# A minibinder on the strand edge of a putative aminotransferase

The binder covered an exposed strand edge of the target, with hydrophobic patches alongside and charged side chains around the rim. The target was a putative branched-chain-amino-acid aminotransferase from an unclassified Arthrobacter, and the binder was 64 residues long. All structures and effects described here came from computation, not measurement.

Target sequence: MLDPGFAVPRGSRRQRETGIDVVLLDRGFDTEAGDRAPWLLLGAKTLSYAVNMAALRYAHKQGADDAIFTSTDGRVLEGPTSTVLLAHVETVDDGAGSARTVKRLITPQLDSGILPGTSQDALFAKAKAAGWELGYGPLVPEDLFDADAVWLISSIRLIAPVNHVDGREIGTPAMRKQLTAELNELFAGIE

Starting binder: MKLKKIKKPEKYTPEEAEGNPLYRYFKFARVGHPFLFQTAENPDRVYVVYVEDGDIYVLTYEIE

The binder's third strand paired with the target backbone at Leu134 and Tyr136, while its second helix lay against target Arg104, Ile106 and Glu133. Each variant made replacements in the baseline, the best binder up to that point.

## The helix and the pairing strand

Together, Tyr25 to Phe, Phe28 to Tyr and Gln38 to Glu were predicted to favor binding, and became the baseline. Phe25 gave up a hydrogen bond to target Glu133 but kept its packing. Tyr28 added a hydrogen bond to target His88, and Glu38 formed a salt bridge with target Lys128. These new polar contacts may have outweighed the loss.

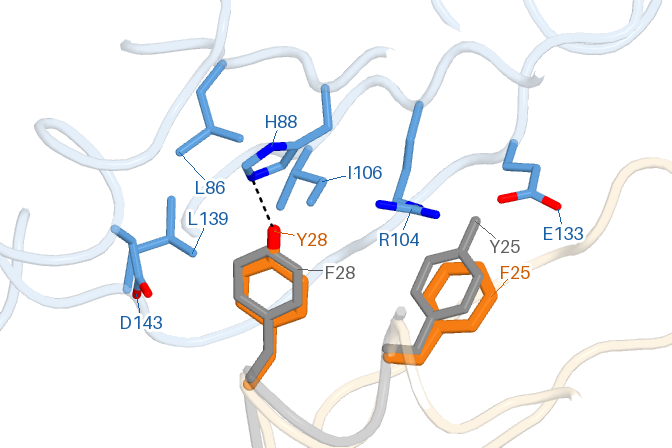
Phe28 to Tyr and Tyr25 to Phe near target His88, Arg104 and Glu133, with old side chains gray, new ones orange and target residues blue. These views use one predicted model apiece and draw its polar contacts as dashes; the text goes by what most predictions agree on, which may be fewer bonds.

For Arg24 to Asn, Phe25 to Val and Phe35 to Met, predicted binding was far lower. The binder could not be placed reliably. The original side chains had touched target Arg104, Glu133 and Ile106, so several supports may have gone at once.

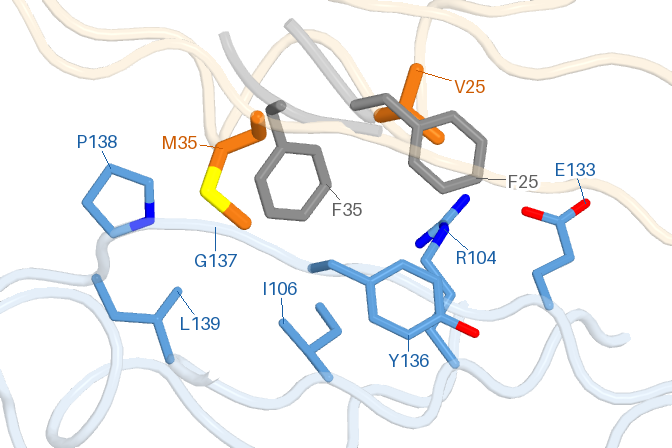
Phe35 to Met and Phe25 to Val near target Arg104, Ile106 and Tyr136.

Lys7 to Glu, Val31 to Thr and Leu36 to Phe seemed to make no difference in the model, and were not kept. Positions 7 and 31 stayed clear of the target. Phe36 preserved the backbone pairing with target Tyr136 and reached Leu115 and Pro116, without evident benefit.

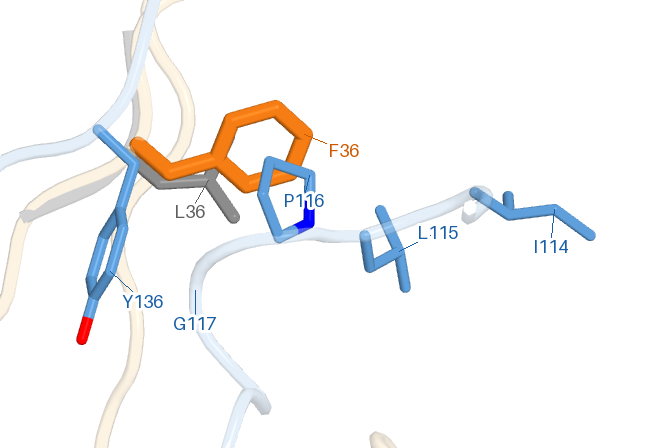
Leu36 to Phe beside target Leu115, Pro116 and Tyr136.

The variant with Arg24 to Tyr, Arg30 to Glu and His33 to Phe was a weaker predicted binder. The arginines' salt bridges to target Glu133 and Asp143 disappeared, as did the hydrogen bond from His33 to target Arg75. New packing by Tyr24 and a bridge from Glu30 to that same Arg75 apparently did not compensate.

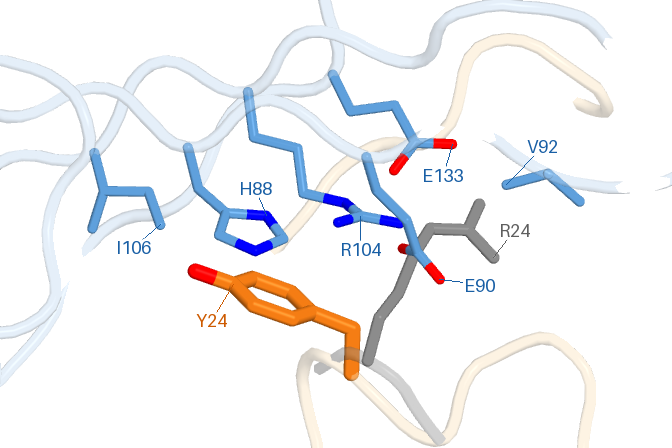
Arg24 to Tyr among target His88, Arg104, Ile106 and Glu133.

When Tyr28 to His and Glu38 to Leu were introduced, the modelled complex was tighter, and both were carried forward. Leu38 traded the salt bridge for packing against target Lys128, while His28 retained only the contact with target Ile106. These mostly diminished contacts did not explain the gain.

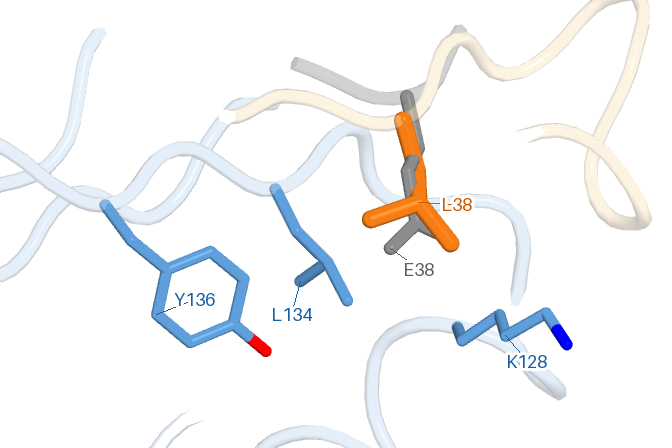
Glu38 to Leu beside target Lys128 and Leu134.

## The aromatic residues and their surroundings

With Met1 to Gln, Phe25 to Gln and Glu41 to Asp, the computed interaction lost much of its strength. Gln1 left target Leu115, and Gln25 exchanged packing on target Arg104 and Glu133 for a hydrogen bond to the latter. Asp41 still bridged to target Arg100, making lost nonpolar contact the likelier cause.

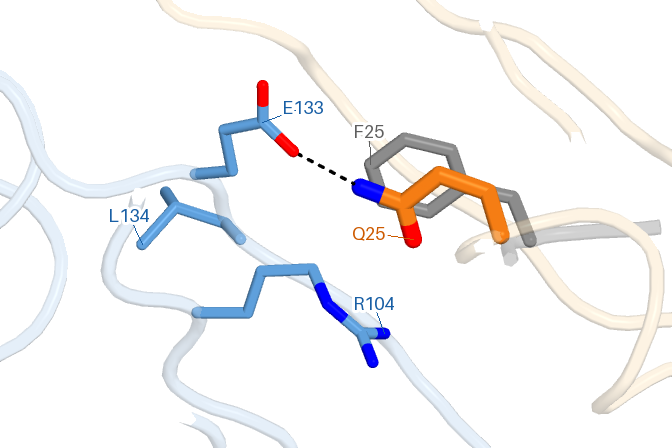
Phe25 to Gln beside target Arg104 and Glu133.

Phe35 to Tyr with Glu41 to Gln was predicted to disfavor binding strongly. Tyr35 covered the same target residues as before, Ile106 and Gly135 through Pro138, while neutral Gln41 lost the salt bridge to target Arg100. Either the added hydroxyl or the missing charge could have been responsible.

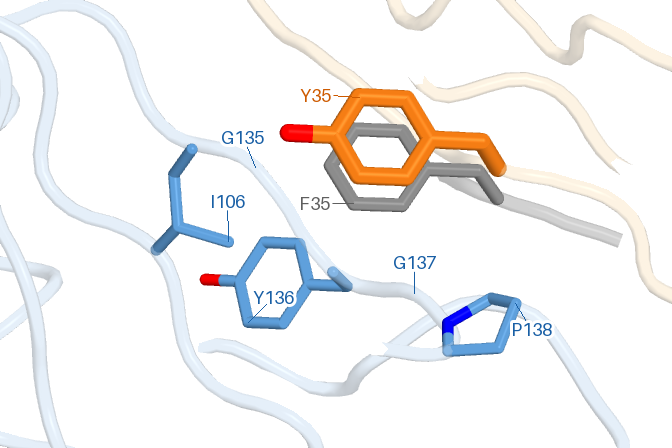
Phe35 to Tyr against target Ile106 and Gly135 through Pro138.

For Phe25 to Tyr, Pro34 to Thr and Phe37 to Leu, expected binding fell sharply, and no dependable bound arrangement emerged. Tyr25 had been accommodated in the starting binder, which cast suspicion on the other replacements. Pro34 and Phe37 had only grazed the target, but may have shaped the pairing strand.

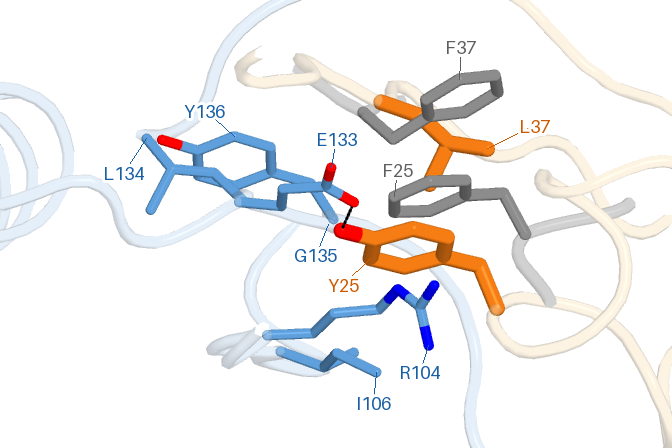
Phe25 to Tyr and Phe37 to Leu near target Arg104, Glu133 and Leu134.

Met1 to Arg, Leu36 to Ile and Val48 to Ala seemed to help predicted binding, and entered the baseline. Ile36 kept the pairing and packing with target Tyr136, while neither Arg1 nor Ala48 made a steady contact. Nearby, binder Ala40 gained a backbone hydrogen bond to target Glu133. Isoleucine's preference for strands may have contributed, although no replacement was tested separately.

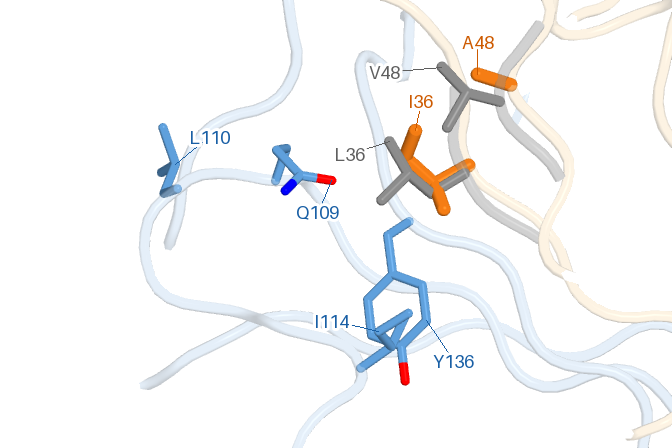
Leu36 to Ile and Val48 to Ala near target Ile114 and Tyr136.

Phe35 to Tyr alone gave a far weaker predicted binder. The ring kept its contacts and also touched target Pro138, so lost packing was no explanation. The hydroxyl probably crowded this site or was buried without a hydrogen-bonding partner. This replacement could also account for the earlier loss alongside Gln41.

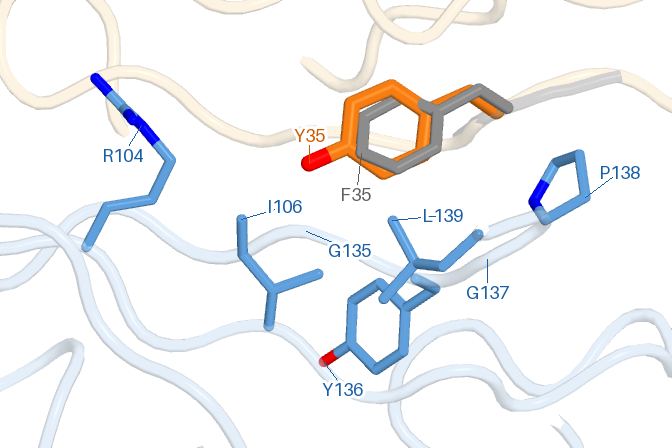
Phe35 to Tyr against target Ile106, Tyr136 and Pro138.

## The charged rim

When Leu38 to Glu was introduced alone, the modelled complex was tighter, and this became the baseline. Glu38 kept the packing on target Lys128 and Leu134 and the backbone pairing, while restoring the salt bridge to that lysine. Complementary charge was the likely benefit. In hindsight, the earlier gain with Leu38 may have owed more to His28.

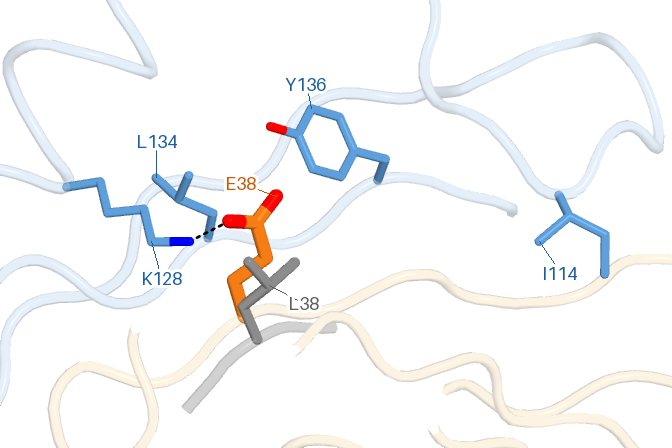
Leu38 to Glu beside target Lys128 and Leu134.

With Arg24 to Phe, Phe25 to His and His33 to Ile, the computed interaction weakened greatly. Phe24 packed on target His88, Arg104 and Ile106 but could not bridge to Glu133. His25 hydrogen-bonded to target Arg104 and Glu133, and Ile33 added packing on target Arg75. These additions apparently could not replace the charge pair and the phenyl ring at position 25.

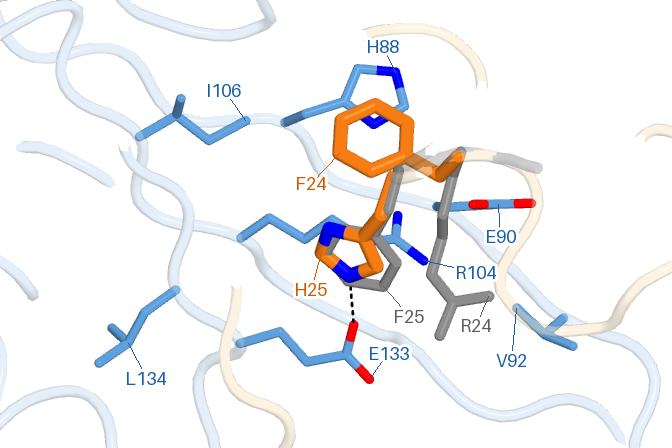
Arg24 to Phe and Phe25 to His near target His88, Arg104 and Glu133.

Phe25 to Leu, His33 to Tyr and Ala48 to Thr were predicted to disfavor binding. Leu25 still touched target Arg104 but no longer Glu133, perhaps because it offered less surface than a ring. Tyr33 stayed on target Pro138, while Thr48 lost a marginal contact with target Ile114.

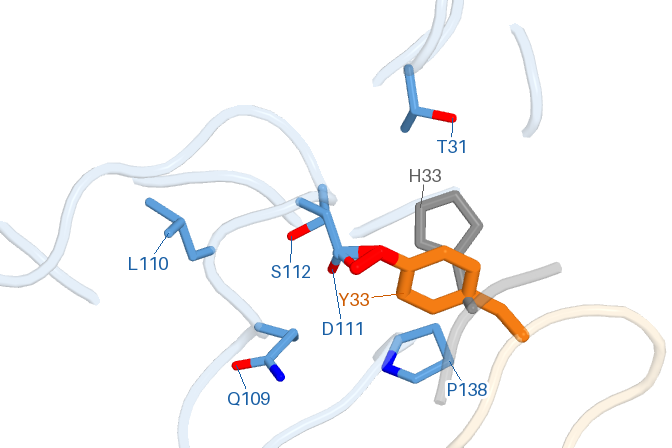
His33 to Tyr near target Pro138, Leu110 and Asp111.

For Phe37 to Ile with Glu38 to Arg, predicted binding was lower. Arg38 kept the backbone pairing and reached target Pro116, but put a positive charge beside target Lys128, plausibly turning attraction into repulsion. Ile37, like its predecessor, hardly met the target.

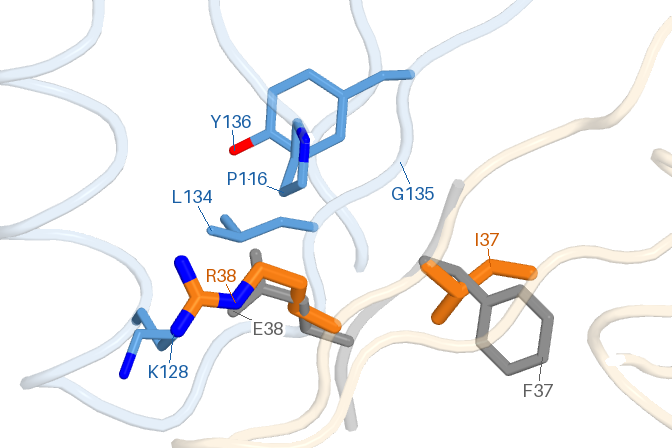
Glu38 to Arg and Phe37 to Ile near target Pro116, Lys128 and Leu134.

Arg24 to Asn with Glu38 to Gln seemed to hurt badly in the model. The neutral amides gave up the salt bridges to target Glu133 and Lys128, respectively. Backbone pairing at position 38 survived, suggesting that it was insufficient without the flanking charges.

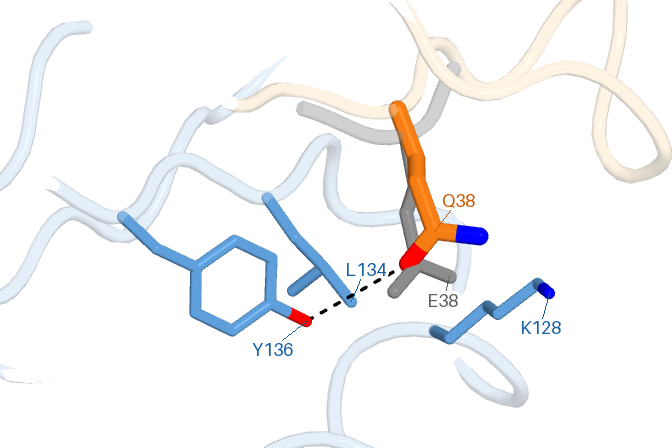
Glu38 to Gln beside target Lys128 and Leu134.

## The hydrophobic patches beside the strand

The variant with His28 to Phe and Glu38 to Gln was a weaker predicted binder. Phe28 packed on target Ile106, Leu139 and Asp143, which histidine had only brushed. Gln38 touched target Pro116 but lost the bridge to Lys128, a plausible cost that fuller packing did not repay.

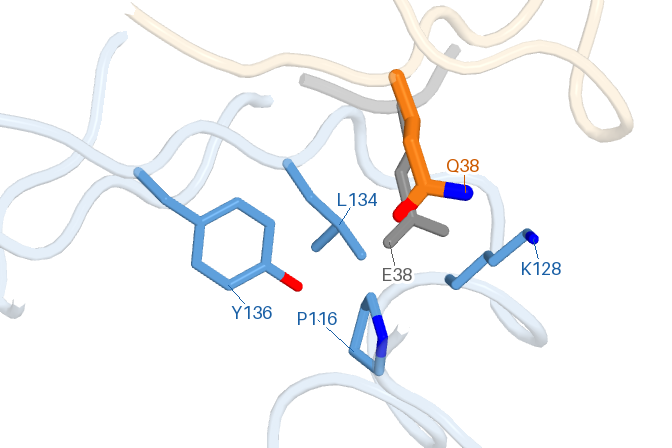
Glu38 to Gln near target Pro116, Lys128 and Leu134.

When Arg1 to Met, His28 to Phe and Tyr61 to Phe were introduced, the modelled complex was much weaker. Phe28 again packed more fully, Met1 made no steady contact, and Phe61 lost the tyrosine's contact with target Ile114. Binder Leu3 also left target Leu115. Loosening on that side may have mattered, but the contacts did not clearly explain so large a drop.

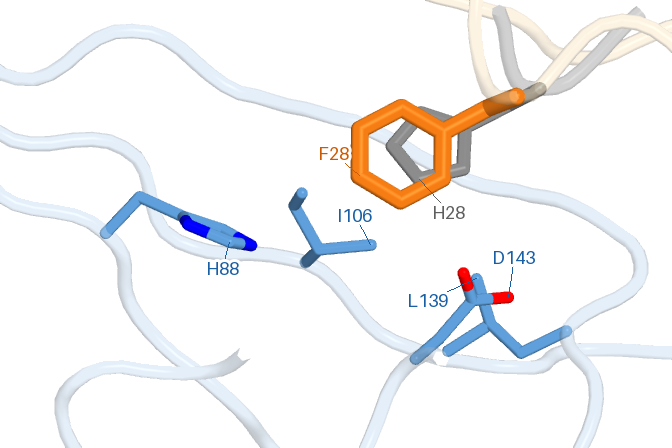
His28 to Phe near target Ile106, Leu139 and Asp143.

With Arg1 to Tyr and Phe35 to His, the computed interaction lost considerable strength. Tyr1 packed on target Leu115. His35 hydrogen-bonded to the target backbone at Tyr136 and Gly137 but lost Ile106 and Pro138, suggesting that a smaller, polar ring suited this patch poorly.

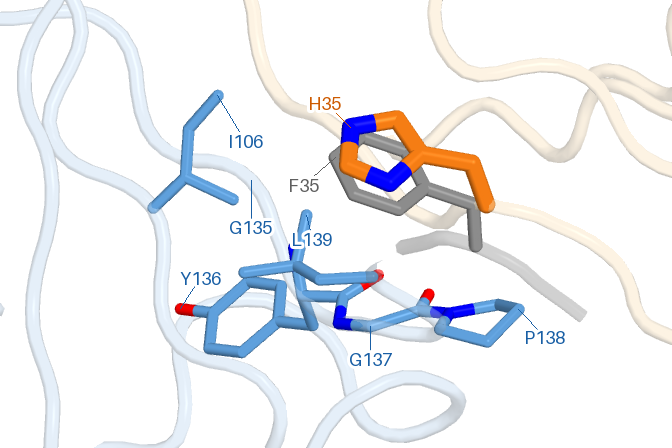
Phe35 to His near target Ile106, Tyr136, Gly137 and Pro138.

## The whole interface

The best design was the baseline established by Leu38 to Glu. Relative to the start, it carried Arg1, Phe25, His28, Ile36, Glu38 and Ala48. It was predicted to bind far better, with a confidently modelled interface.

Final binder: RKLKKIKKPEKYTPEEAEGNPLYRFFKHARVGHPFIFETAENPDRVYAVYVEDGDIYVLTYEIE

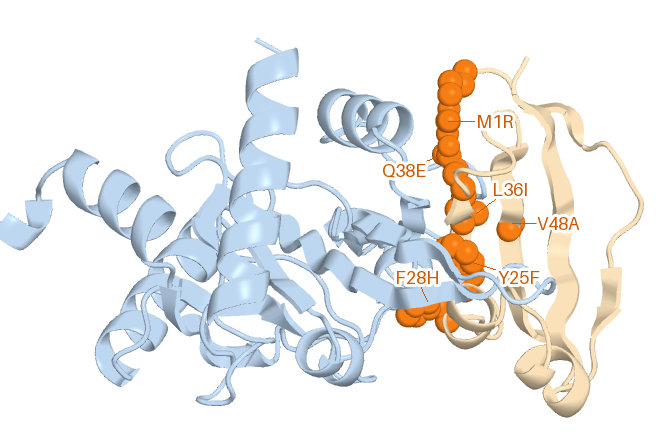
The final complex, with the target pale blue, the binder pale orange and side chains differing from the start as orange spheres.

The predictions favored a binder strand paired with target Leu134 and Tyr136. The clearest side-chain preferences, each tested alone, were phenylalanine over tyrosine at position 35, against target Ile106 and Gly135 through Pro138, and glutamate over leucine at position 38, facing target Lys128. Position 36 accommodated several hydrophobic side chains.

Evidence from combined replacements also favored Arg24 bridging to target Glu133, Phe25 packed on target Arg104 and Glu133, and histidine at position 28. More tentatively, it supported keeping Glu41 by target Arg100 and Tyr61 on target Ile114. The predictions argued against polar rings at position 35, a neutral or positive residue at position 38, and giving up the salt bridge at position 24 for extra packing.